Biochemist: The target is a family M23 peptidase from Rhodovulum: MIFRALQALALSLAAPPAAGDILLALPIDCWPGYDCNLAAHVDRDPGPGAADYTCGPLSRDGLVRTEFAAPPGTAILAPAPGSVIATRDGRPDGPNAAPARPGDCGNGVILDHGAGWQTRYCHLAPGSVAVPVGRRVARGTRLGRVGTSGAAARPMLGFELRHRGRAVDPFAPDDPVICDAPRGRTLWQDPPPYPRPGGAF

The starting design is a 71-residue minibinder: MKINTEEDAEFALLNLRSIARAKFEKEGKENPEISVEKFIEFLEELTAKGELNGFKDSEEFADAFLEFLKR

The predicted pose of the binder on its target:
């Protein structure tokens, strides 16, 4: 009797409330897999190795960003409504980038989306930050353009999602990652496809 | 512009697709789907002619490719 009631109650709790989740449009004006690529994902391996959300190889130890490799000047877009709470601009691109540390964001923007959600946009081209601190932005508002400022080996957007001060993988926000699950929860409205193995042609 | 590695070729393709999309959108035309196969054919033709690294920038490279597609 008690065990059946607990099982029925557990099934009724299988549909958690959707409130509080951010839903993300693509933060970049390109089509991943065509004129830009997902080059790296958040590191899901808690140890000294690295693994992406598929338990695949597209990450680096300690990476907290999704990296979109894209042509220089590609527009960077707000993926959800929010407020600009920080910007940095004026750091150089290219061989003069001189990153201060591994993972240096370079030029960037930080958005507050409410409910503990925050996004960060790194490696923006010098002079390209398009929004001032205090600006409210709609989904699709241009924030800046792809460059190589900070610690970027090639033109890219470094996209960081945070919730209540913790880095979150927008492709798989839950822990632990379950590699063989038929489906996973995603925060993307229309999730970009996983890149082909080998990365190139 | 230089294409010396597979990574260079990959980035050249991204640039080409981005430039072509921008050009066709500006003219109100349907974007061409630039396949990897056609891009490789173009690179092979350029290599056979010794012209692979003869372009000053990605725009010139894209214009040459779009002419190649018309053939």
């Amino acid at each position: 009797m008690i065990f059946r009631a607990l099982q029925a109650l557990a099934l009724s709790l299988a549909a958690p409330p959707a409130a509080g989740d951010i839903l993300l449009a693509l933060p970049i004006d390109c089509w991943p897999g065509y004129d830009c690529n997902l080059a790296a994902h958040v590191d899901r391996d808690p140890g000294p190795g690295a693994a992406d959300y598929t338990c695949g190889p597209l990450s680096r130890d300690g990476l907290v960003r999704t990296e979109f490799a894209a042509p220089p000047g590609t527009a960077i877009l707000a993926p959800a409504p929010g407020s600009v709470i920080a910007t940095r601009d004026g750091r150089p691109d290219g061989p003069n980038a001189a990153p201060a540390r591994p993972g240096d964001c370079g030029n960037g923007v930080i958005l507050d989306h409410g409910a503990g959600w925050q996004t960060r946009y790194c490696h923006l081209a010098p002079g390209s930050v398009a929004v001032p601190v205090g600006r409210r932005v709609a989904r699709g508002t241009r924030l800046g353009r792809v460059g190589t400022s900070g610690a970027a080996a090639r033109p890219m957007l470094g996209f960081e999602l945070r919730h209540r001060g913790r880095a979150v993988d927008p492709f798989a926000p839950d822990d632990p990652v379950i590699c063989d699950a038929p489906r996973g929860r995603t925060l993307w409205q229309d999730p970009p496809p996983y890149p082909r193995p080998g990365g190139a042609f | 512009m230089k294409i010396n590695t597979e990574e260079d070729a990959e980035f050249a393709l991204l640039n080409l697709r981005s430039i072509a999309r921008a050009k066709f959108e500006k003219e109100g035309k349907e974007n061409p789907e630039i396949s990897v196969e056609k891009f490789i054919e173009f690179l092979e033709e350029l290599t056979a002619k010794g012209e692979l690294n003869g372009f000053k920038d990605s725009e010139e490279f894209a214009d040459a490719f779009l002419e190649f597609l018309k053939r």

Where do they meet?

Structural biologist: Every structure and outcome here is computed, with no experimental confirmation. The site is mostly target loops: an acidic and aromatic stretch from D29 to C36, plus P71, R154, P155, A200 and F201. The binder lays its first helix across them, reaches target Y34 with the following loop, and meets target F201 with its second helix.

Biochemist: The first round is E10L/L14F, in that first helix. Binder E10 hydrogen-bonds to target N37 and touches A200 and F201, while binder L14 rests on target D35 and C36. Does this pair weaken predicted binding?

Structural biologist: Yes, greatly, so the starting design remains our template, the best so far. The binder can no longer be placed reliably. Phenylalanine may be too bulky at position 14, but this round cannot separate the changes.

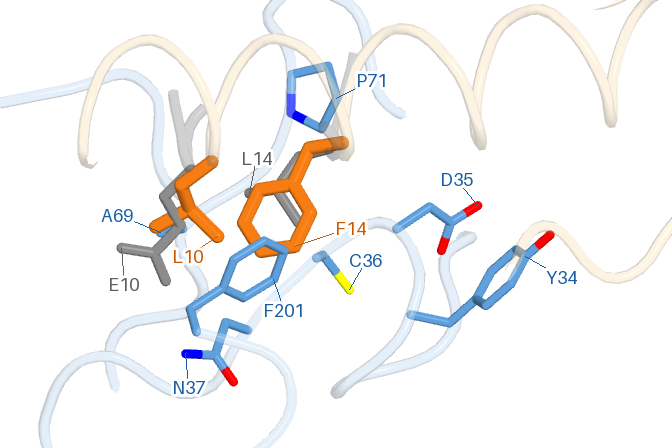
E10L/L14F near target D35, C36, N37 and F201, with old side chains gray, new ones orange and target residues blue. Dashes in these pictures mark polar contacts in a single prediction; the text follows the consensus of the predictions, so the two can differ.

Biochemist: A62V alters the third helix, where alanine has no consistent target contact. Keep or toss, binding-wise?

Structural biologist: Either. Predicted binding is about the same, and the template stays. Valine makes no consistent contact either, probably because it lies away from the interface.

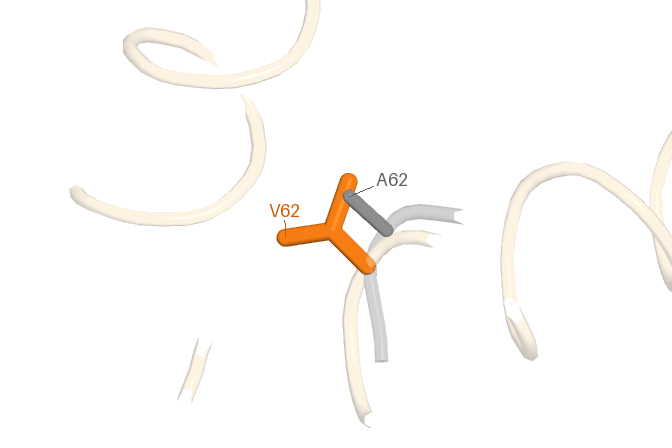
A62V, with no target residue near enough to draw.

Biochemist: Binder E6 grazes target F201, and binder L14 sits against target D35 and C36. Give me a call on E6F/L14R: keep, cut, or indifferent?

Structural biologist: Cut; predicted binding worsens sharply, leaving no trustworthy arrangement to inspect. Both pairs that replace L14 fare badly, which suggests that leucine fits its spot, though neither isolates it.

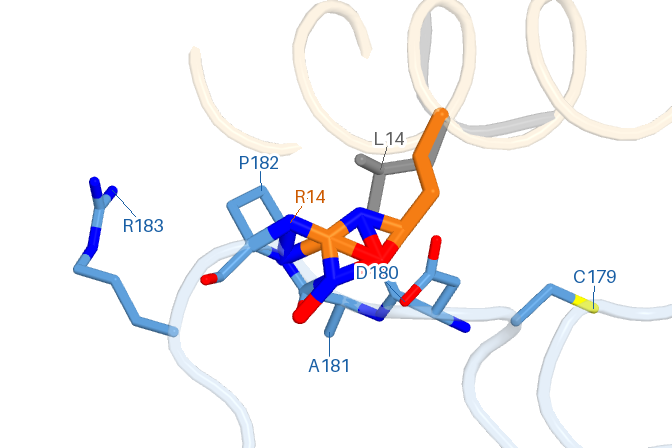
L14R, with the old binder overlaid on the new pose, beside target residues C179 to R183.

Biochemist: Binder S18, in the first helix, touches target P71. Does S18Q make this a weaker binder?

Structural biologist: No, a stronger one in the prediction, and it becomes the template. Glutamine lies against target D35 and P71 and hydrogen-bonds to T74 and the D35 backbone. Its longer side chain probably reaches polar partners that serine cannot.

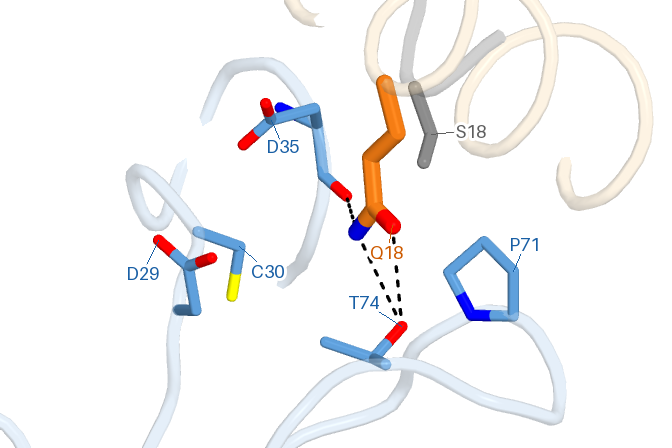
S18Q among target D29, C30, D35, P71 and T74.

Biochemist: In the binder's loop, E33 only brushes target Y34. E33V: keep or toss?

Structural biologist: Keep; modelled binding improves, so V33 enters the template. Valine also just brushes target Y34, so the contacts don't explain the gain.

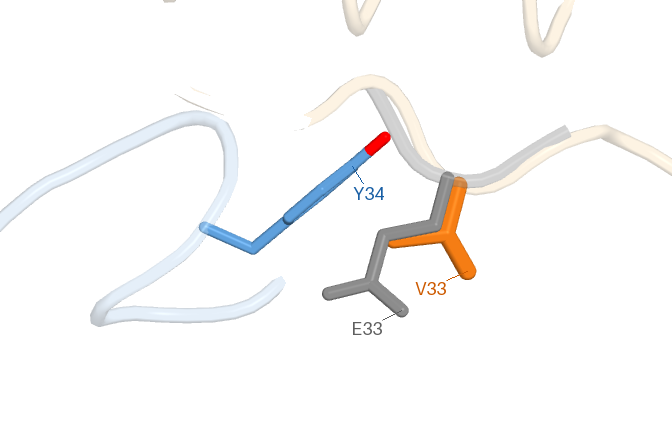
E33V beside target Y34.

Biochemist: A22K/V33E replaces a first-helix alanine with no regular target contact and restores glutamate where valine skims target Y34. Keep, cut, or indifferent?

Structural biologist: Keep; predicted binding improves, making this the template. Binder K22 forms a salt bridge with target D29, while binder E33 remains marginal. Elsewhere, binder E10 gains a salt bridge to target R154, and binder N31 meets target W31 and hydrogen-bonds to Y34. Binder Q18 loses its bond to the target's D35 backbone, and binder R21 its salt bridge to target D29.

This design differs from the S18Q template only by A22K, so lysine earns the credit, probably by complementing the acidic loop.

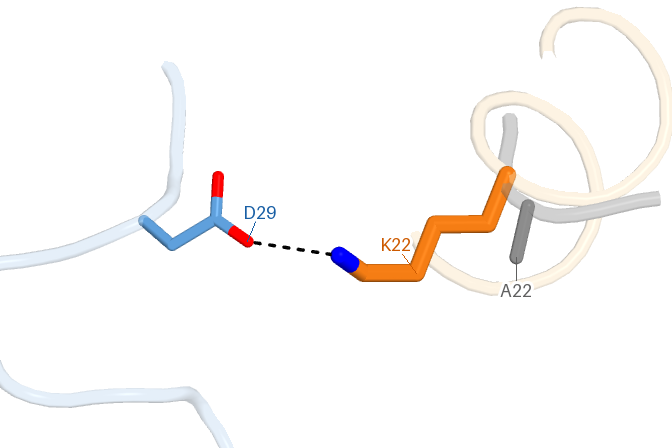
A22K beside target D29.

Biochemist: Binder R17 lies along target Y34 and D35 and hydrogen-bonds to the Y34 backbone. Its helix neighbor Q18 touches target D35 and bonds to T74. Does R17M/Q18S weaken binding?

Structural biologist: Yes, it is predicted to be far weaker, with no dependable placement, so neither is adopted. Methionine lacks arginine's hydrogen-bond donors and serine lacks glutamine's reach; either loss could contribute.

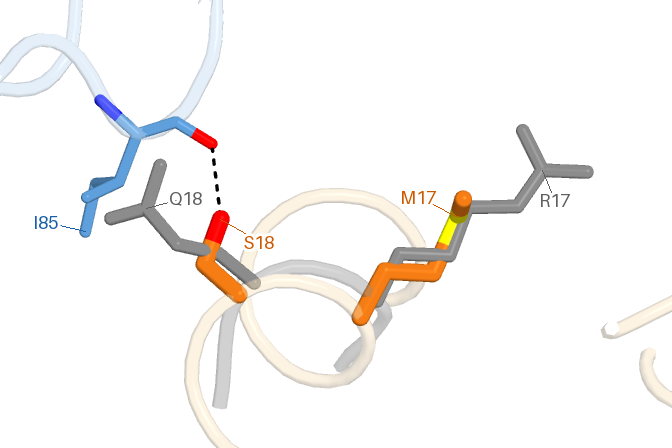
R17M/Q18S, with the old binder overlaid on the new pose, near target I85.

Biochemist: Binder loop residue N31 touches target W31 and Y34, hydrogen-bonding to the latter. N31L: keep or toss?

Structural biologist: Toss; computed binding worsens. Leucine still touches both rings but loses that hydrogen bond. The backbone bond from binder I34 to target Y34 also goes, as does binder E10's salt bridge to target R154. Asparagine's amide may hold the loop in a way that a similarly sized hydrocarbon cannot.

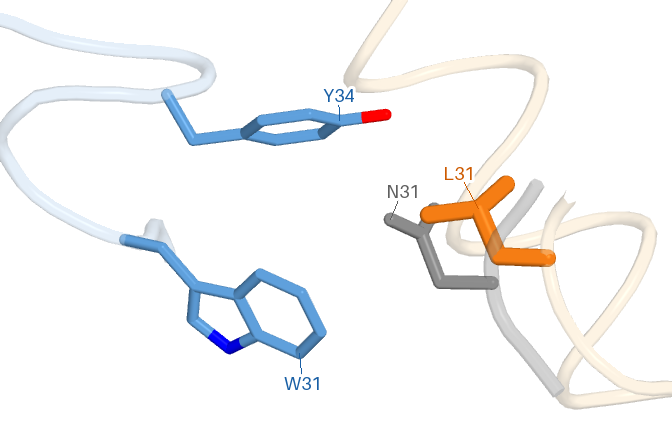
N31L beside target W31 and Y34.

Biochemist: Binder N15, in the first helix, rests against target P71. What's your call on N15E?

Structural biologist: Indifferent; predicted binding is essentially flat, and N15 stays. Glutamate maintains the contact with target P71, which seems to tolerate either side chain. Binder E10's salt bridge to target R154 disappears without evident cost.

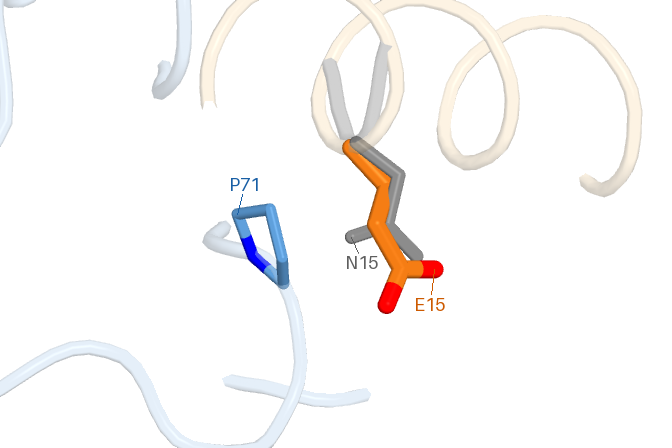
N15E beside target P71.

Biochemist: Binder Q18 contacts target D35 and hydrogen-bonds to T74. Does Q18M make a weaker binder?

Structural biologist: No, expected binding is about unchanged, and the template retains Q18. Methionine nestles against target C30, D35, P71 and T74. Binder E6 and I40 gain contact with target F201, while binder E10 loses its salt bridge. Added packing may offset the missing hydrogen bond, so reach could matter more here than polarity.

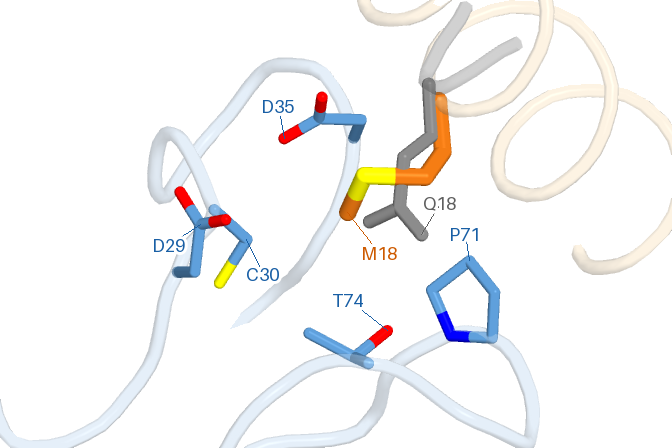
Q18M among target D29, C30, D35, P71 and T74.

Biochemist: Binder F11, in the first helix, covers target A70, R154 and P155. Binder V36, in the second, touches target F201. F11E/V36W: keep or toss?

Structural biologist: Toss; predicted binding worsens. Binder W36 still meets target F201, but E11 finds no lasting contact. Binder E7 and E10 lose their salt bridges to target R154, although binder R17 gains a hydrogen bond to the target's A200 backbone. Losing the aromatic cover is a plausible cause, but tryptophan's bulk could also contribute.

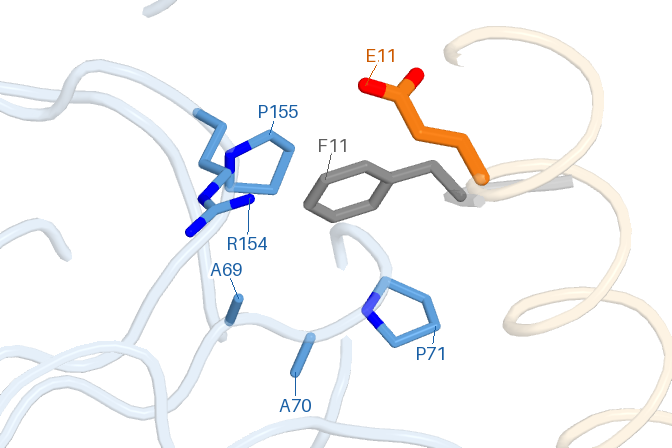
F11E near target A70, R154 and P155.

Biochemist: Binder N31 sits against target W31 and Y34, and both it and binder I34's backbone hydrogen-bond to that tyrosine. Give me a call on N31I/I34Q.

Structural biologist: Cut; modelled binding is far worse. Binder I31 touches both rings without the hydrogen bond, while binder Q34 does bond to target Y34. Binder R21 regains its salt bridge to target D29 and leans on D35. Losing asparagine may hurt again, but the contacts don't explain so large a drop, and neither change is isolated.

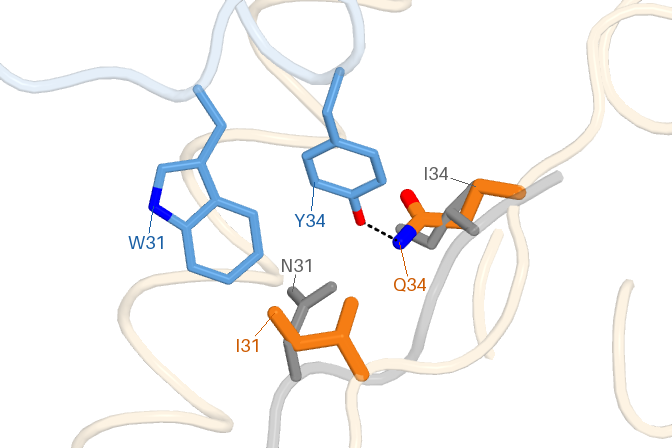
N31I/I34Q beside target W31 and Y34.

Biochemist: Binder E7, early in the first helix, forms a salt bridge with target R154, and binder V36 contacts target F201. Does E7K/V36F weaken binding?

Structural biologist: Yes, the prediction is weaker, so the template stands. Lysine puts a positive charge near target R154, which also loses its contacts with binder E10 and F11. Binder F11 picks up target P72, and binder F36 hardly reaches target F201. Charge repulsion and a poorly fitting ring are both plausible causes.

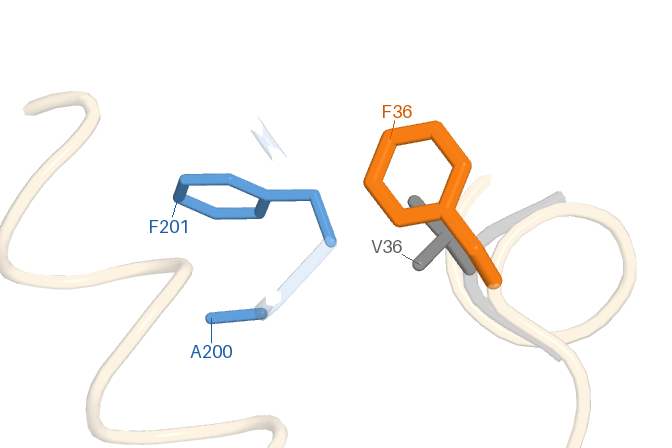
V36F beside target A200 and F201.

Biochemist: E7L changes only that glutamate, the partner of target R154. Keep or toss?

Structural biologist: Toss; computed binding worsens. Leucine merely grazes the arginine. Even a neutral replacement costs something, suggesting that the salt bridge itself matters.

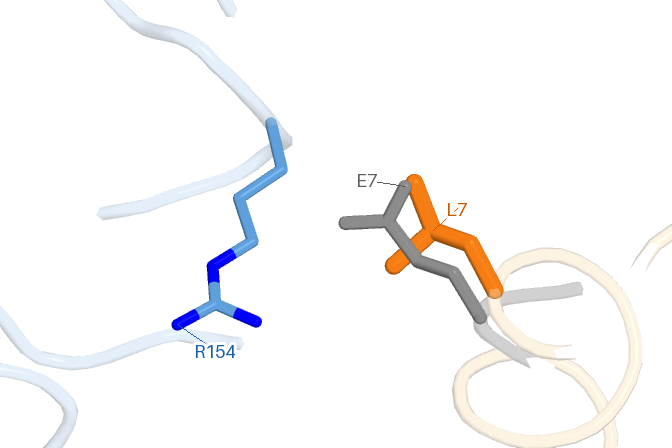
E7L beside target R154.

Biochemist: Binder E10 also pairs with target R154, and lies against A200 and F201. E10L: keep, cut, or indifferent?

Structural biologist: Indifferent; predicted binding is about level, and E10 stays. Leucine gives up the salt bridge but still touches target A200 and F201, so this charge looks dispensable. That points toward L14F as the trouble in the first round, although the template differed then.

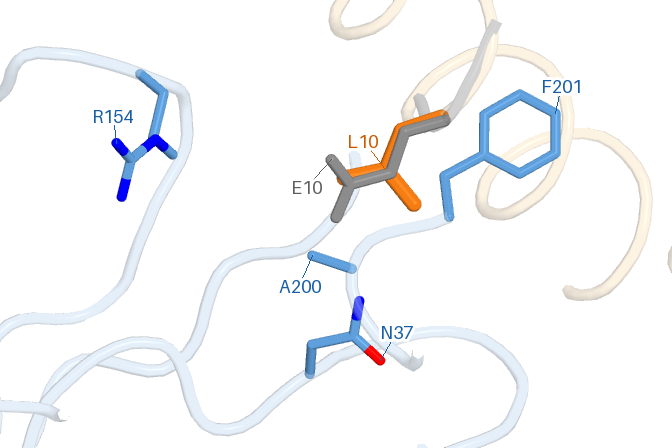
E10L among target N37, R154, A200 and F201.

Biochemist: Binder R17 runs along target Y34 and D35, bonding to the Y34 backbone. Does R17M alone make a weaker binder?

Structural biologist: Yes, a far weaker one by prediction, so R17 stays. Even with Q18 present, no convincing bound arrangement emerges. Methionine offers a long, flexible chain too, so arginine's charged, hydrogen-bonding tip is probably what counts.

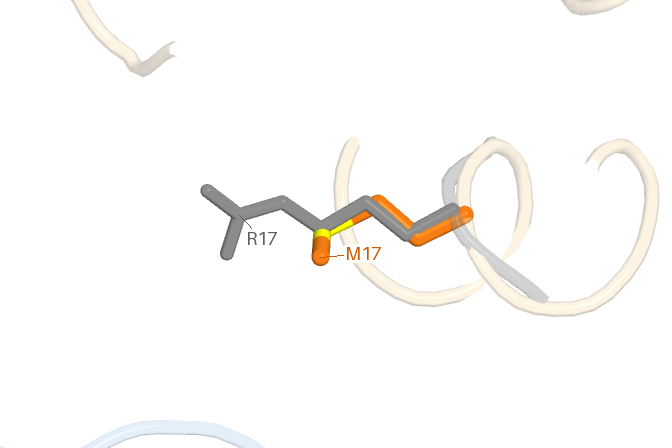
R17M, with the old binder overlaid on the new pose and no target residue near enough to draw.

Biochemist: Back to binder E10, with its salt bridge to target R154 and contacts with A200 and F201. E10F: keep or toss?

Structural biologist: Either. Modelled binding hardly moves, and the template is unchanged. Phenylalanine rests against target N37, A200 and F201. This position seems to accept quite different side chains, all of which preserve contact with the target's last two residues.

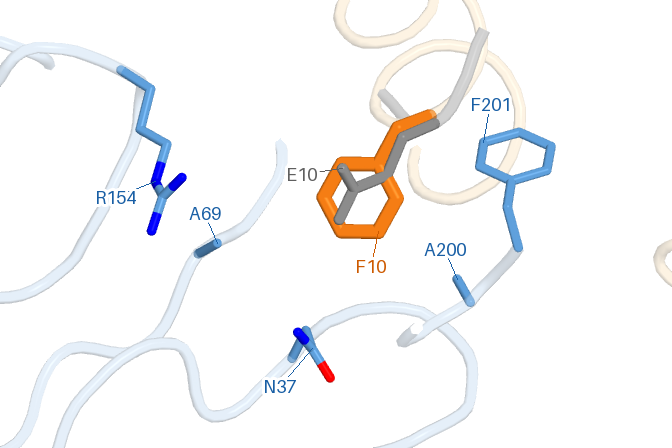
E10F among target N37, A69, R154, A200 and F201.

Biochemist: Which design comes out best overall?

Structural biologist: The one carrying S18Q/A22K, with position 33 back at glutamate. It is predicted to bind far better than the start, with a confidently modelled interface. Its sequence is: MKINTEEDAEFALLNLRQIARKKFEKEGKENPEISVEKFIEFLEELTAKGELNGFKDSEEFADAFLEFLKR

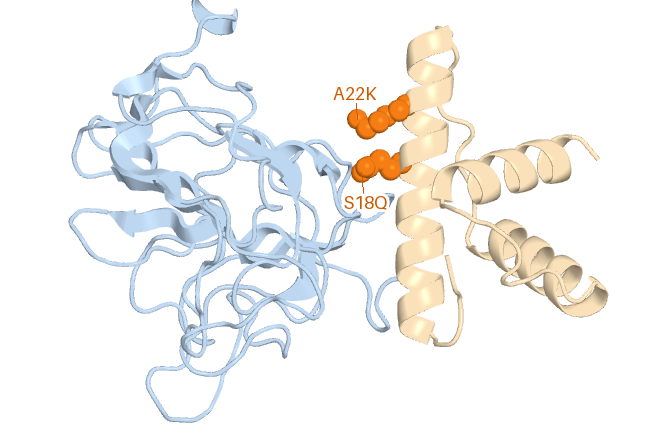
The final complex, with the target pale blue, the binder pale orange and the S18Q/A22K side chains as orange spheres.

Biochemist: What does this target want from a binder?

Structural biologist: The predictions favor a helix that presents positive side chains to the acidic loop: binder R17 at the target's Y34 backbone, R21 at target D35, and K22 at target D29. Binder position 18 wants reach, from glutamine or methionine. Target R154 favors a negative partner at binder position 7, and target Y34 favors hydrogen bonds from binder N31 and the I34 backbone.

For hydrophobic contact, the predictions favor retaining binder F11, L14 and V36, though these change only in pairs. Binder L13 and F39 also meet target F201 but, like R21, are untested. Binder positions 10, 15 and 62 tolerate the replacements tried.

The predictions argue against removing the charge at binder position 7 or 17 and against making 31 hydrophobic. Less certainly, they disfavor bulkier residues at 14 or 36, an acid at 11 and glutamine at 34.